# Edits to an antibody Fv directed at a primase/polymerase domain protein

A tryptophan on a β-strand marked the site examined on the DNA primase/polymerase bifunctional N-terminal domain-containing protein, where it was accompanied by prolines, aliphatic residues, arginines and aspartates. Nothing was measured at the bench: both the structures and the effects on binding were computed.

Target sequence (possibly one domain of the protein): MSGTKTPAGWLASVAPDPEACRRQWERDPHGIALLPAGRAWDVLIVPSRLGYPTLDVLTRVLDRPGPVLADFGDARTGFFVPPGTAARWLGTGIRTAGYGTWIVVPHPGRVATGGIRWLVPPDGSGTLTDPALLELALHEAAAGPAPDGPAR

Starting Fv: VH: QVQLQQSGPRLVRPSQTLSLTCAISGDSVSNNLILWSWIRQSPSRGLEWLGRTYGNAPDYDDYAVSVKSRITVNPDTSRNQFTLQLNSVTPEDTALYYCAREAIVNPWGVTPFDYWGQGTLVTVSS VL: QSALTQPASVSGSPGQSITISCTGTSSDVGNIQDVSWYQQHPDKAPKVLLYEDSKRPSGVSSRFSGSKSGNTASLTISGLQAEDQADYHCSSDLGSANIVFGGGTKLTVL

Backbone model:
Amino acid sequence: MSGTKTPAGWLASVAPDPEACRRQWERDPHGIALLPAGRAWDVLIVPSRLGYPTLDVLTRVLDRPGPVLADFGDARTGFFVPPGTAARWLGTGIRTAGYGTWIVVPHPGRVATGGIRWLVPPDGSGTLTDPALLELALHEAAAGPAPDGPAR
Amino acid sequence: QVQLQQSGPRLVRPSQTLSLTCAISGDSVSNNLILWSWIRQSPSRGLEWLGRTYGNAPDYDDYAVSVKSRITVNPDTSRNQFTLQLNSVTPEDTALYYCAREAIVNPWGVTPFDYWGQGTLVTVSS
Amino acid sequence: QSALTQPASVSGSPGQSITISCTGTSSDVGNIQDVSWYQQHPDKAPKVLLYEDSKRPSGVSSRFSGSKSGNTASLTISGLQAEDQADYHCSSDLGSANIVFGGGTKLTVL
């Protein structure tokens, strides 16, 4: 078999009890579980007005970015990055989730029924978005396209 | 309907261990969407978060740097409660101690302390 | 300073509006995120009023509102009532299991 875990198995691997995590996804009405950041990944969180264009930039330069999570209720987007990134991030206006932060994640293979959804689900390989590339993508997205109309 | 009921001694001598219990009704200490915390309050430091537990997984507990070497928070599923142990206390540990529930209501981190115990004033004195 | 700064006291008359500020340090690692506010009456435990800067839990009066601009969060109480006389605390998670509270603000209703 491959060394790549299933998407759910990869996410559940950071839980204290991965089997309890799988059961939590099955039992919860919205299919969510609580997972600790800072062990296998950190999350950088931006307003979705910035996050969606940032993801567009990343998808133009990468075959597949690392996991990306959106909260449509509060209009925030989270980019999964290597652990330790949150502690070293100096950009203003960026919320970080690193060691000591617990985040809510939906099951990666289930059709989402709540406001929290995967824009880019994990693929089980452990691929994460490179922080330097994410920073460049954030800057490009913040500059915006030309205002002359829908040329692009 | 969630209620947190505290118990424990109110006087502890220096160098001893402070031990407090928080009994939970209307929720489970093993609830996989909840973190369970201890917070203390003193005139000199105000409210101070001490630490939290997640289920029965000690390696996943988090503690404030100021007390990390002396603190343990232990869940007890059979009694539906969690305890605070603070070792080697000094008069600086004199405070009003609260247990509290952290309900995670957004995906991006710790959310408010939505239910609190009644408080236990602990005096550390000879 | 290491955490969140609040004024020590504020006062107002019944029917007035008042605002309590909560400011993080100028250090970038101390920037406030998703501020919560707690009301504490004498000899009582704190009670959550607001979370995520401005959201009210069920059962909290719409007289309590919140906002955040830059590194300063604000709690506004409109239509002051005698029972609003209490201590008010802000809180934020600064990352790395660093949950902090402001020093507290005593509100006096005159």

Antibody residues are prefixed HC (heavy chain) or LC (light chain) and numbered sequentially along each chain; unprefixed residues belong to the target. Each variant was made from, and compared with, the best design so far, termed the incumbent.

(1) HC L33F with LC D34E was predicted to strengthen binding, and this variant became the incumbent. In CDR-H1, leucine had rested against I32 and A33, whereas phenylalanine also reached Q24 and L34. The longer acid in CDR-L1 preserved the salt bridges to R76 and R95. Fuller coverage of a mostly nonpolar patch was a plausible cause, although neither edit was tested alone.

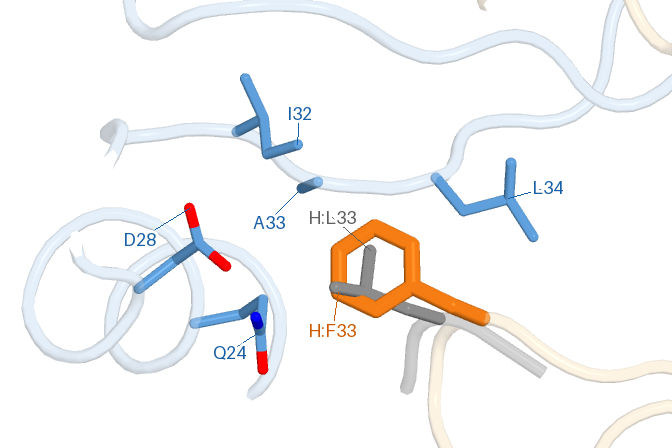
HC L33F beside Q24, I32, A33 and L34, with the old side chain in gray, the new one in orange and target residues in blue. Throughout, dashed lines are the polar contacts of just the one model drawn; the description keeps to bonds found in a majority of the models.

(2) With HC Y60S and LC E34D, predicted affinity fell, and the edits were dropped. The CDR-H2 tyrosine had hydrogen-bonded to the V14 backbone and lain against A15, P16, P36, R39 and W102; serine retained only P16 and W102. The shortened LC acid lost its bridge to R76, so either edit could have contributed.

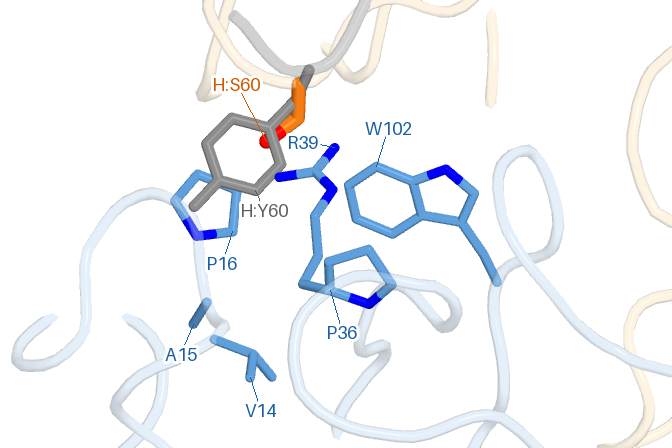
HC Y60S with V14, A15, P16, P36, R39 and W102.

(3) The combination HC F33L, HC Y54H and HC Y60A was predicted to be deleterious and was not kept. Leucine contacted only I32, while in CDR-H2 histidine lost P16 and alanine retained W102 alone. Shrinking these aromatic residues together probably left nonpolar target surface uncovered.

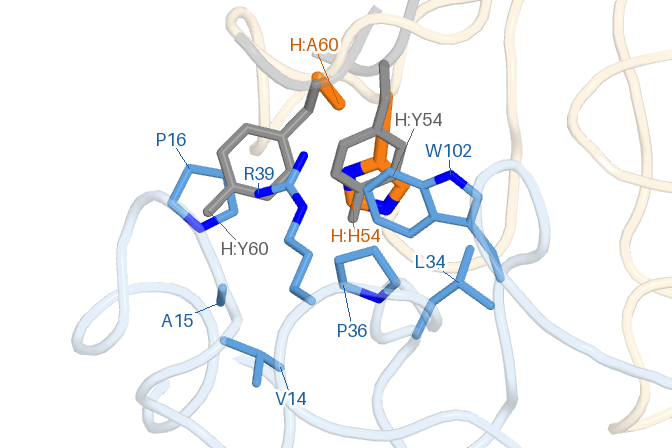
HC Y60A and HC Y54H near P16, L34, P36 and W102.

(4) HC N32S, HC F33E and LC K55N were predicted to weaken binding greatly, so the incumbent stood. Serine maintained the hydrogen bond to Q24. Glutamate, however, only grazed I32 and L34, hydrophobic neighbours ill suited to a charge, and the CDR-L2 edit removed the salt bridge to D74.

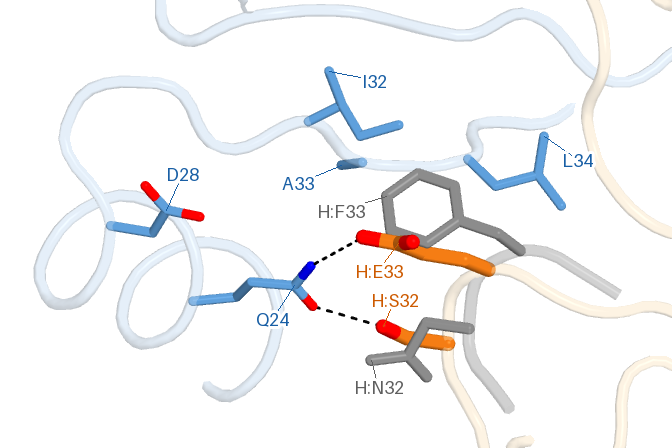
HC F33E and HC N32S with Q24, D28, I32, A33 and L34.

(5) Predicted affinity was much lower after HC A57V, HC Y60F and HC P107L, which were discarded. Valine still met P16, and phenylalanine kept the ring contacts but lacked the hydroxyl that had bonded to V14. In CDR-H3, leucine preserved proline's contacts, including the backbone hydrogen bond to V104, though neighbouring HC W108 lost I116. These modest changes did not fully explain the drop; proline may have helped to shape the loop.

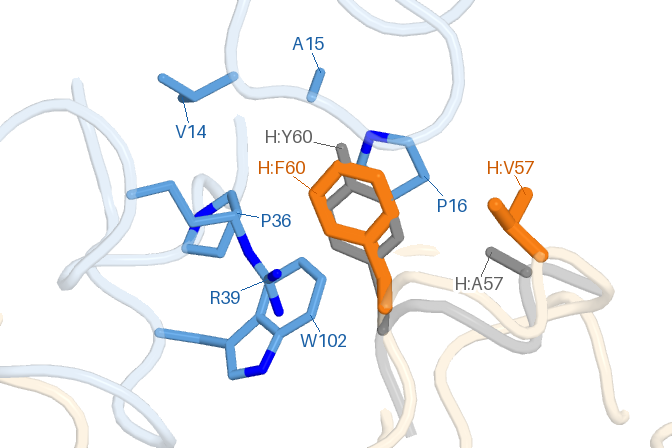
HC Y60F and HC A57V alongside V14, P16, P36 and W102.

(6) HC P107V, LC N31D and LC S96D were predicted to be strongly deleterious and were set aside. Valine kept the V104 backbone bond and the I116 contact, but left D71 and pressed against V104 and G115. The new aspartates in CDR-L1 and CDR-L3 made only glancing contacts. Lost proline rigidity and poorly paired charges were both possible causes.

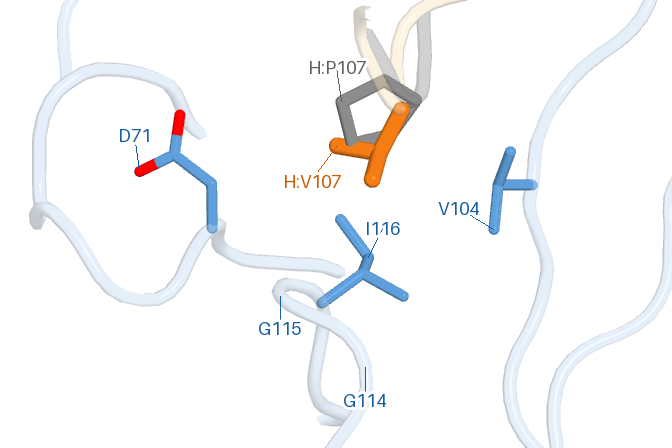
HC P107V among D71, V104, G115 and I116.

(7) For HC Y54L, HC V110E and LC E52R, predicted affinity fell sharply, leaving the incumbent in place. Arginine replaced a like-charge approach to D74 with a salt bridge, and the new CDR-H3 glutamate paired with R95. However, R95 lost its bonds to LC Q33 and LC E34, and leucine no longer reached P16. The added acid may have displaced existing partners of R95.

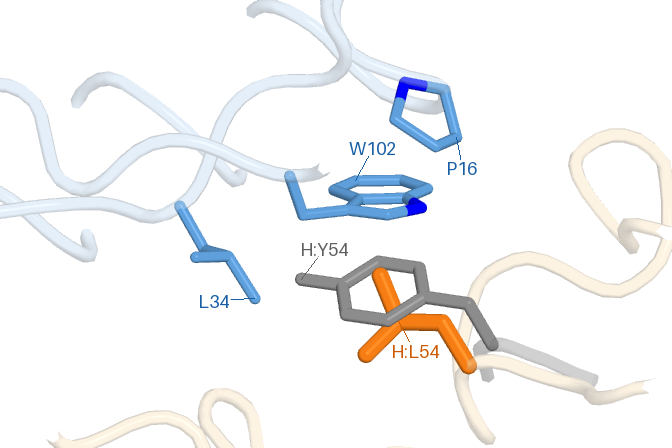
HC Y54L with P16, L34 and W102.

(8) HC Y60M plus LC Q33D gave a far lower predicted affinity and was rejected. Methionine covered much of the tyrosine's surface but missed A15 and the V14 hydrogen bond. In CDR-L1, aspartate scarcely met R95 despite its complementary charge, whereas glutamine had hydrogen-bonded to it. The bridge from LC E34 to R95 also disappeared, suggesting that reach and geometry mattered along with charge.

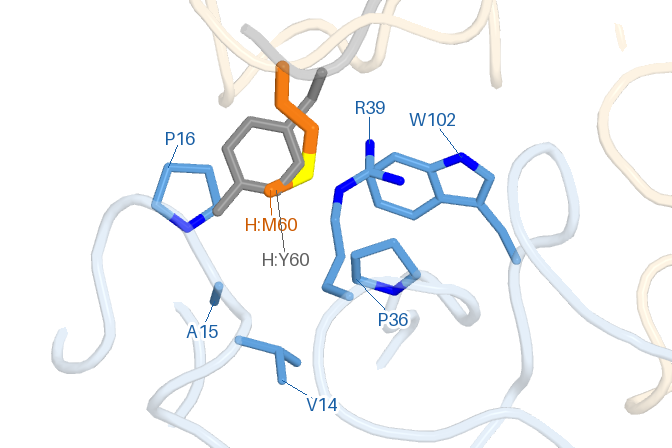
HC Y60M near V14, A15, P16, P36, R39 and W102.

(9) Together, HC F33S and HC Y60P were predicted to weaken binding severely, and neither was retained. Serine merely brushed Q24 and L34, and proline made only marginal contact with R39. Packing was thus lost in both CDR-H1 and CDR-H2, and proline may also have strained the backbone.

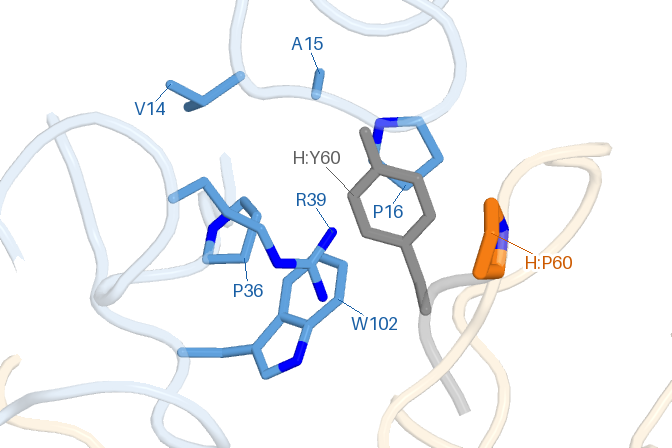
HC Y60P with V14, P16, P36, R39 and W102.

(10) HC Y60V and LC E34Q lowered predicted affinity, and the incumbent remained. Of the tyrosine's partners, valine reached only W102. Glutamine lay against R95 but, being uncharged, could not sustain the salt bridges to R76 and R95.

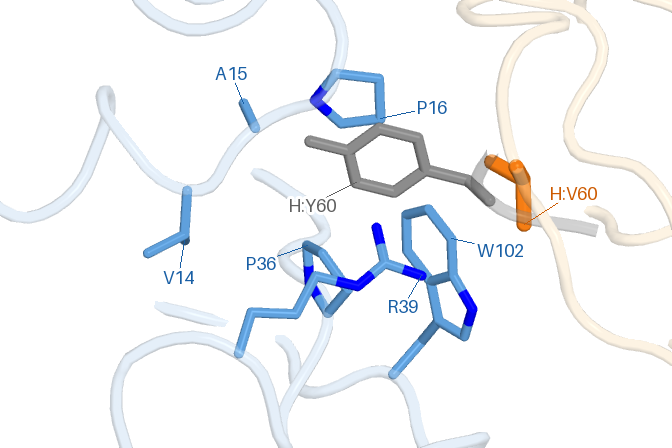
HC Y60V beside V14, P16, P36, R39 and W102.

(11) HC N106D, LC N31S and LC D93N were predicted to be roughly neutral and were not adopted. The CDR-H3 aspartate formed a salt bridge to R95 where asparagine had been only loosely engaged. Meanwhile, LC Q33 lost R95 and LC E34 lost R76, so gains and losses may have cancelled. The edited LC positions stayed peripheral.

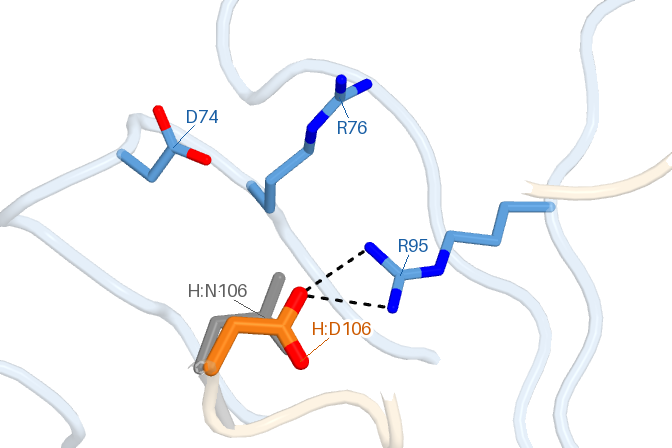
HC N106D with D74, R76 and R95.

(12) When HC Y60S, LC N31K and LC E34D were combined, predicted affinity was lower, and the variant was dropped. As in variant 2, serine gave up V14, A15, P36 and R39, and aspartate gave up R76. The added lysine found no stable partner and brought no evident rescue.

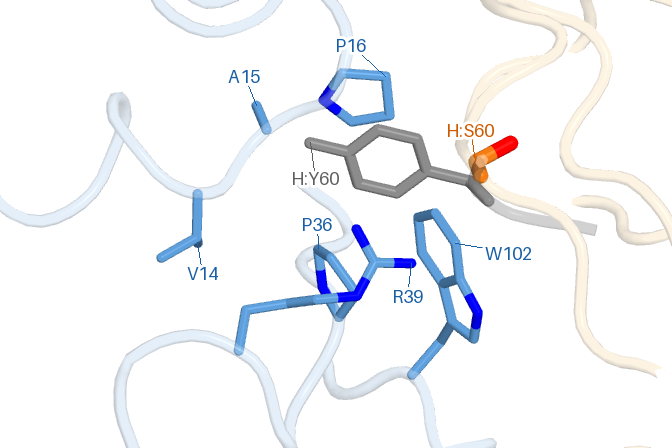
HC Y60S among V14, A15, P16, P36, R39 and W102.

(13) HC P107I with HC W108V was predicted to be highly deleterious and was not carried forward. The CDR-H3 tryptophan had nestled among I45, L69, D71, R76, G78 and I116; valine kept only I45 and the backbone hydrogen bond to R95. Isoleucine added nonpolar contacts but lost the backbone bond to V104. An underfilled pocket and a shifted backbone could both have contributed.

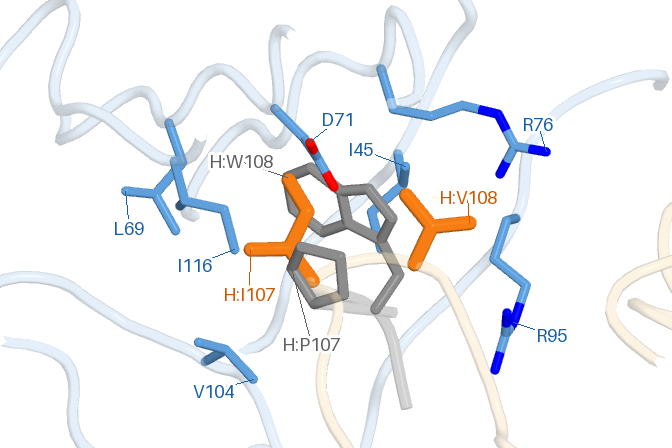
HC W108V and HC P107I with I45, L69, D71, R76, V104 and I116.

(14) After HC N106Y, HC P107G and LC E52P, predicted affinity fell, and the incumbent was kept. Tyrosine only skimmed D74, while glycine lost the V104 backbone bond and proline's packing against D71 and I116. Any benefit from removing the LC acid near D74 was apparently outweighed.

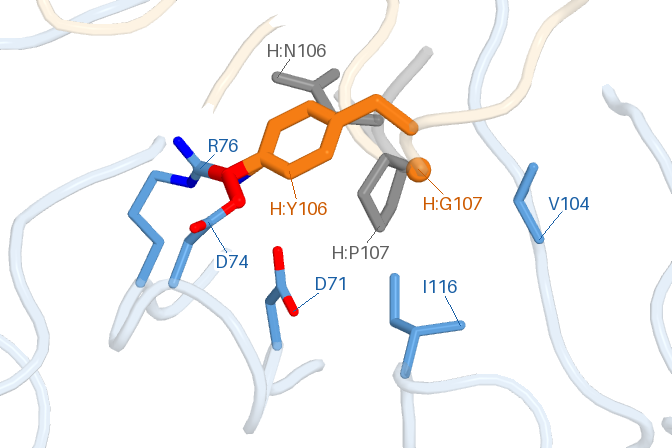
HC P107G and HC N106Y near D71, D74, V104 and I116.

(15) With HC L35F, LC N31R and LC S96G, predicted affinity rose, and the variant became the incumbent. The CDR-H1 phenylalanine kept leucine's contact with W102 and extended to L34. Glycine in CDR-L3 made a backbone hydrogen bond with Y99, which serine had only grazed in the incumbent, and arginine had no persistent contact. Added packing and a more accommodating backbone were plausible causes that could not be separated.

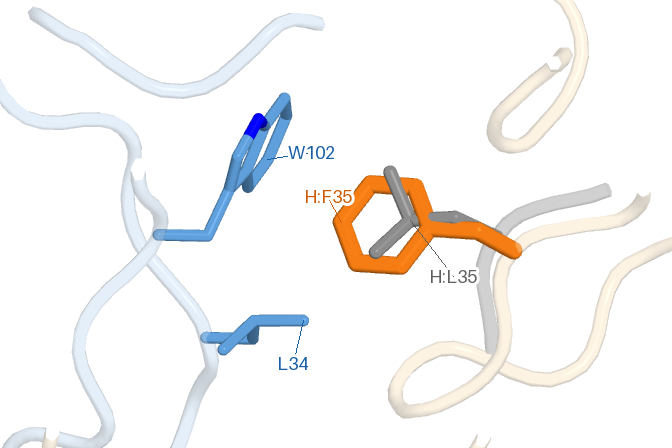
HC L35F with L34 and W102.

Variant 15 was the best design overall, with a predicted affinity far higher than that of the starting Fv and a confidently modelled interface. It carried HC L33F, HC L35F, LC N31R, LC D34E and LC S96G.

Final Fv: VH: QVQLQQSGPRLVRPSQTLSLTCAISGDSVSNNFIFWSWIRQSPSRGLEWLGRTYGNAPDYDDYAVSVKSRITVNPDTSRNQFTLQLNSVTPEDTALYYCAREAIVNPWGVTPFDYWGQGTLVTVSS VL: QSALTQPASVSGSPGQSITISCTGTSSDVGRIQEVSWYQQHPDKAPKVLLYEDSKRPSGVSSRFSGSKSGNTASLTISGLQAEDQADYHCSSDLGGANIVFGGGTKLTVL

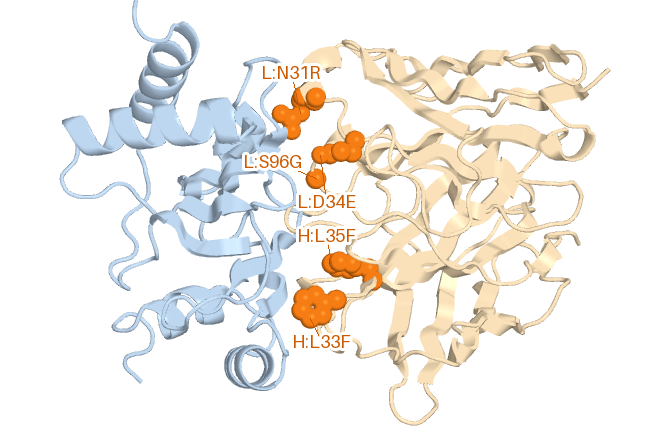
The final complex, with the target in pale blue, the Fv in pale orange and side chains that differ from the start as orange spheres.

Because edits always came in groups, preferences at single positions remained inferences. The predictions favored aromatic coverage of the target's nonpolar surface: phenylalanine at HC 33 and HC 35 over the I32–L34 stretch and W102, tyrosine at HC 54 against P16, and tyrosine at HC 60, whose hydroxyl could reach the V14 backbone. In CDR-H3, they favored proline at HC 107 beside V104 and tryptophan at HC 108 in the pocket lined by I45 and L69. On the polar side, they favored LC Q33 at R95, LC E34 spanning R76 and R95, LC K55 opposite D74, and LC G96 along the Y99 backbone. They disfavored variants that shrank the aromatics, replaced the proline or put charge on the hydrophobic patch, and showed no gain when new salt bridges came at the expense of existing ones.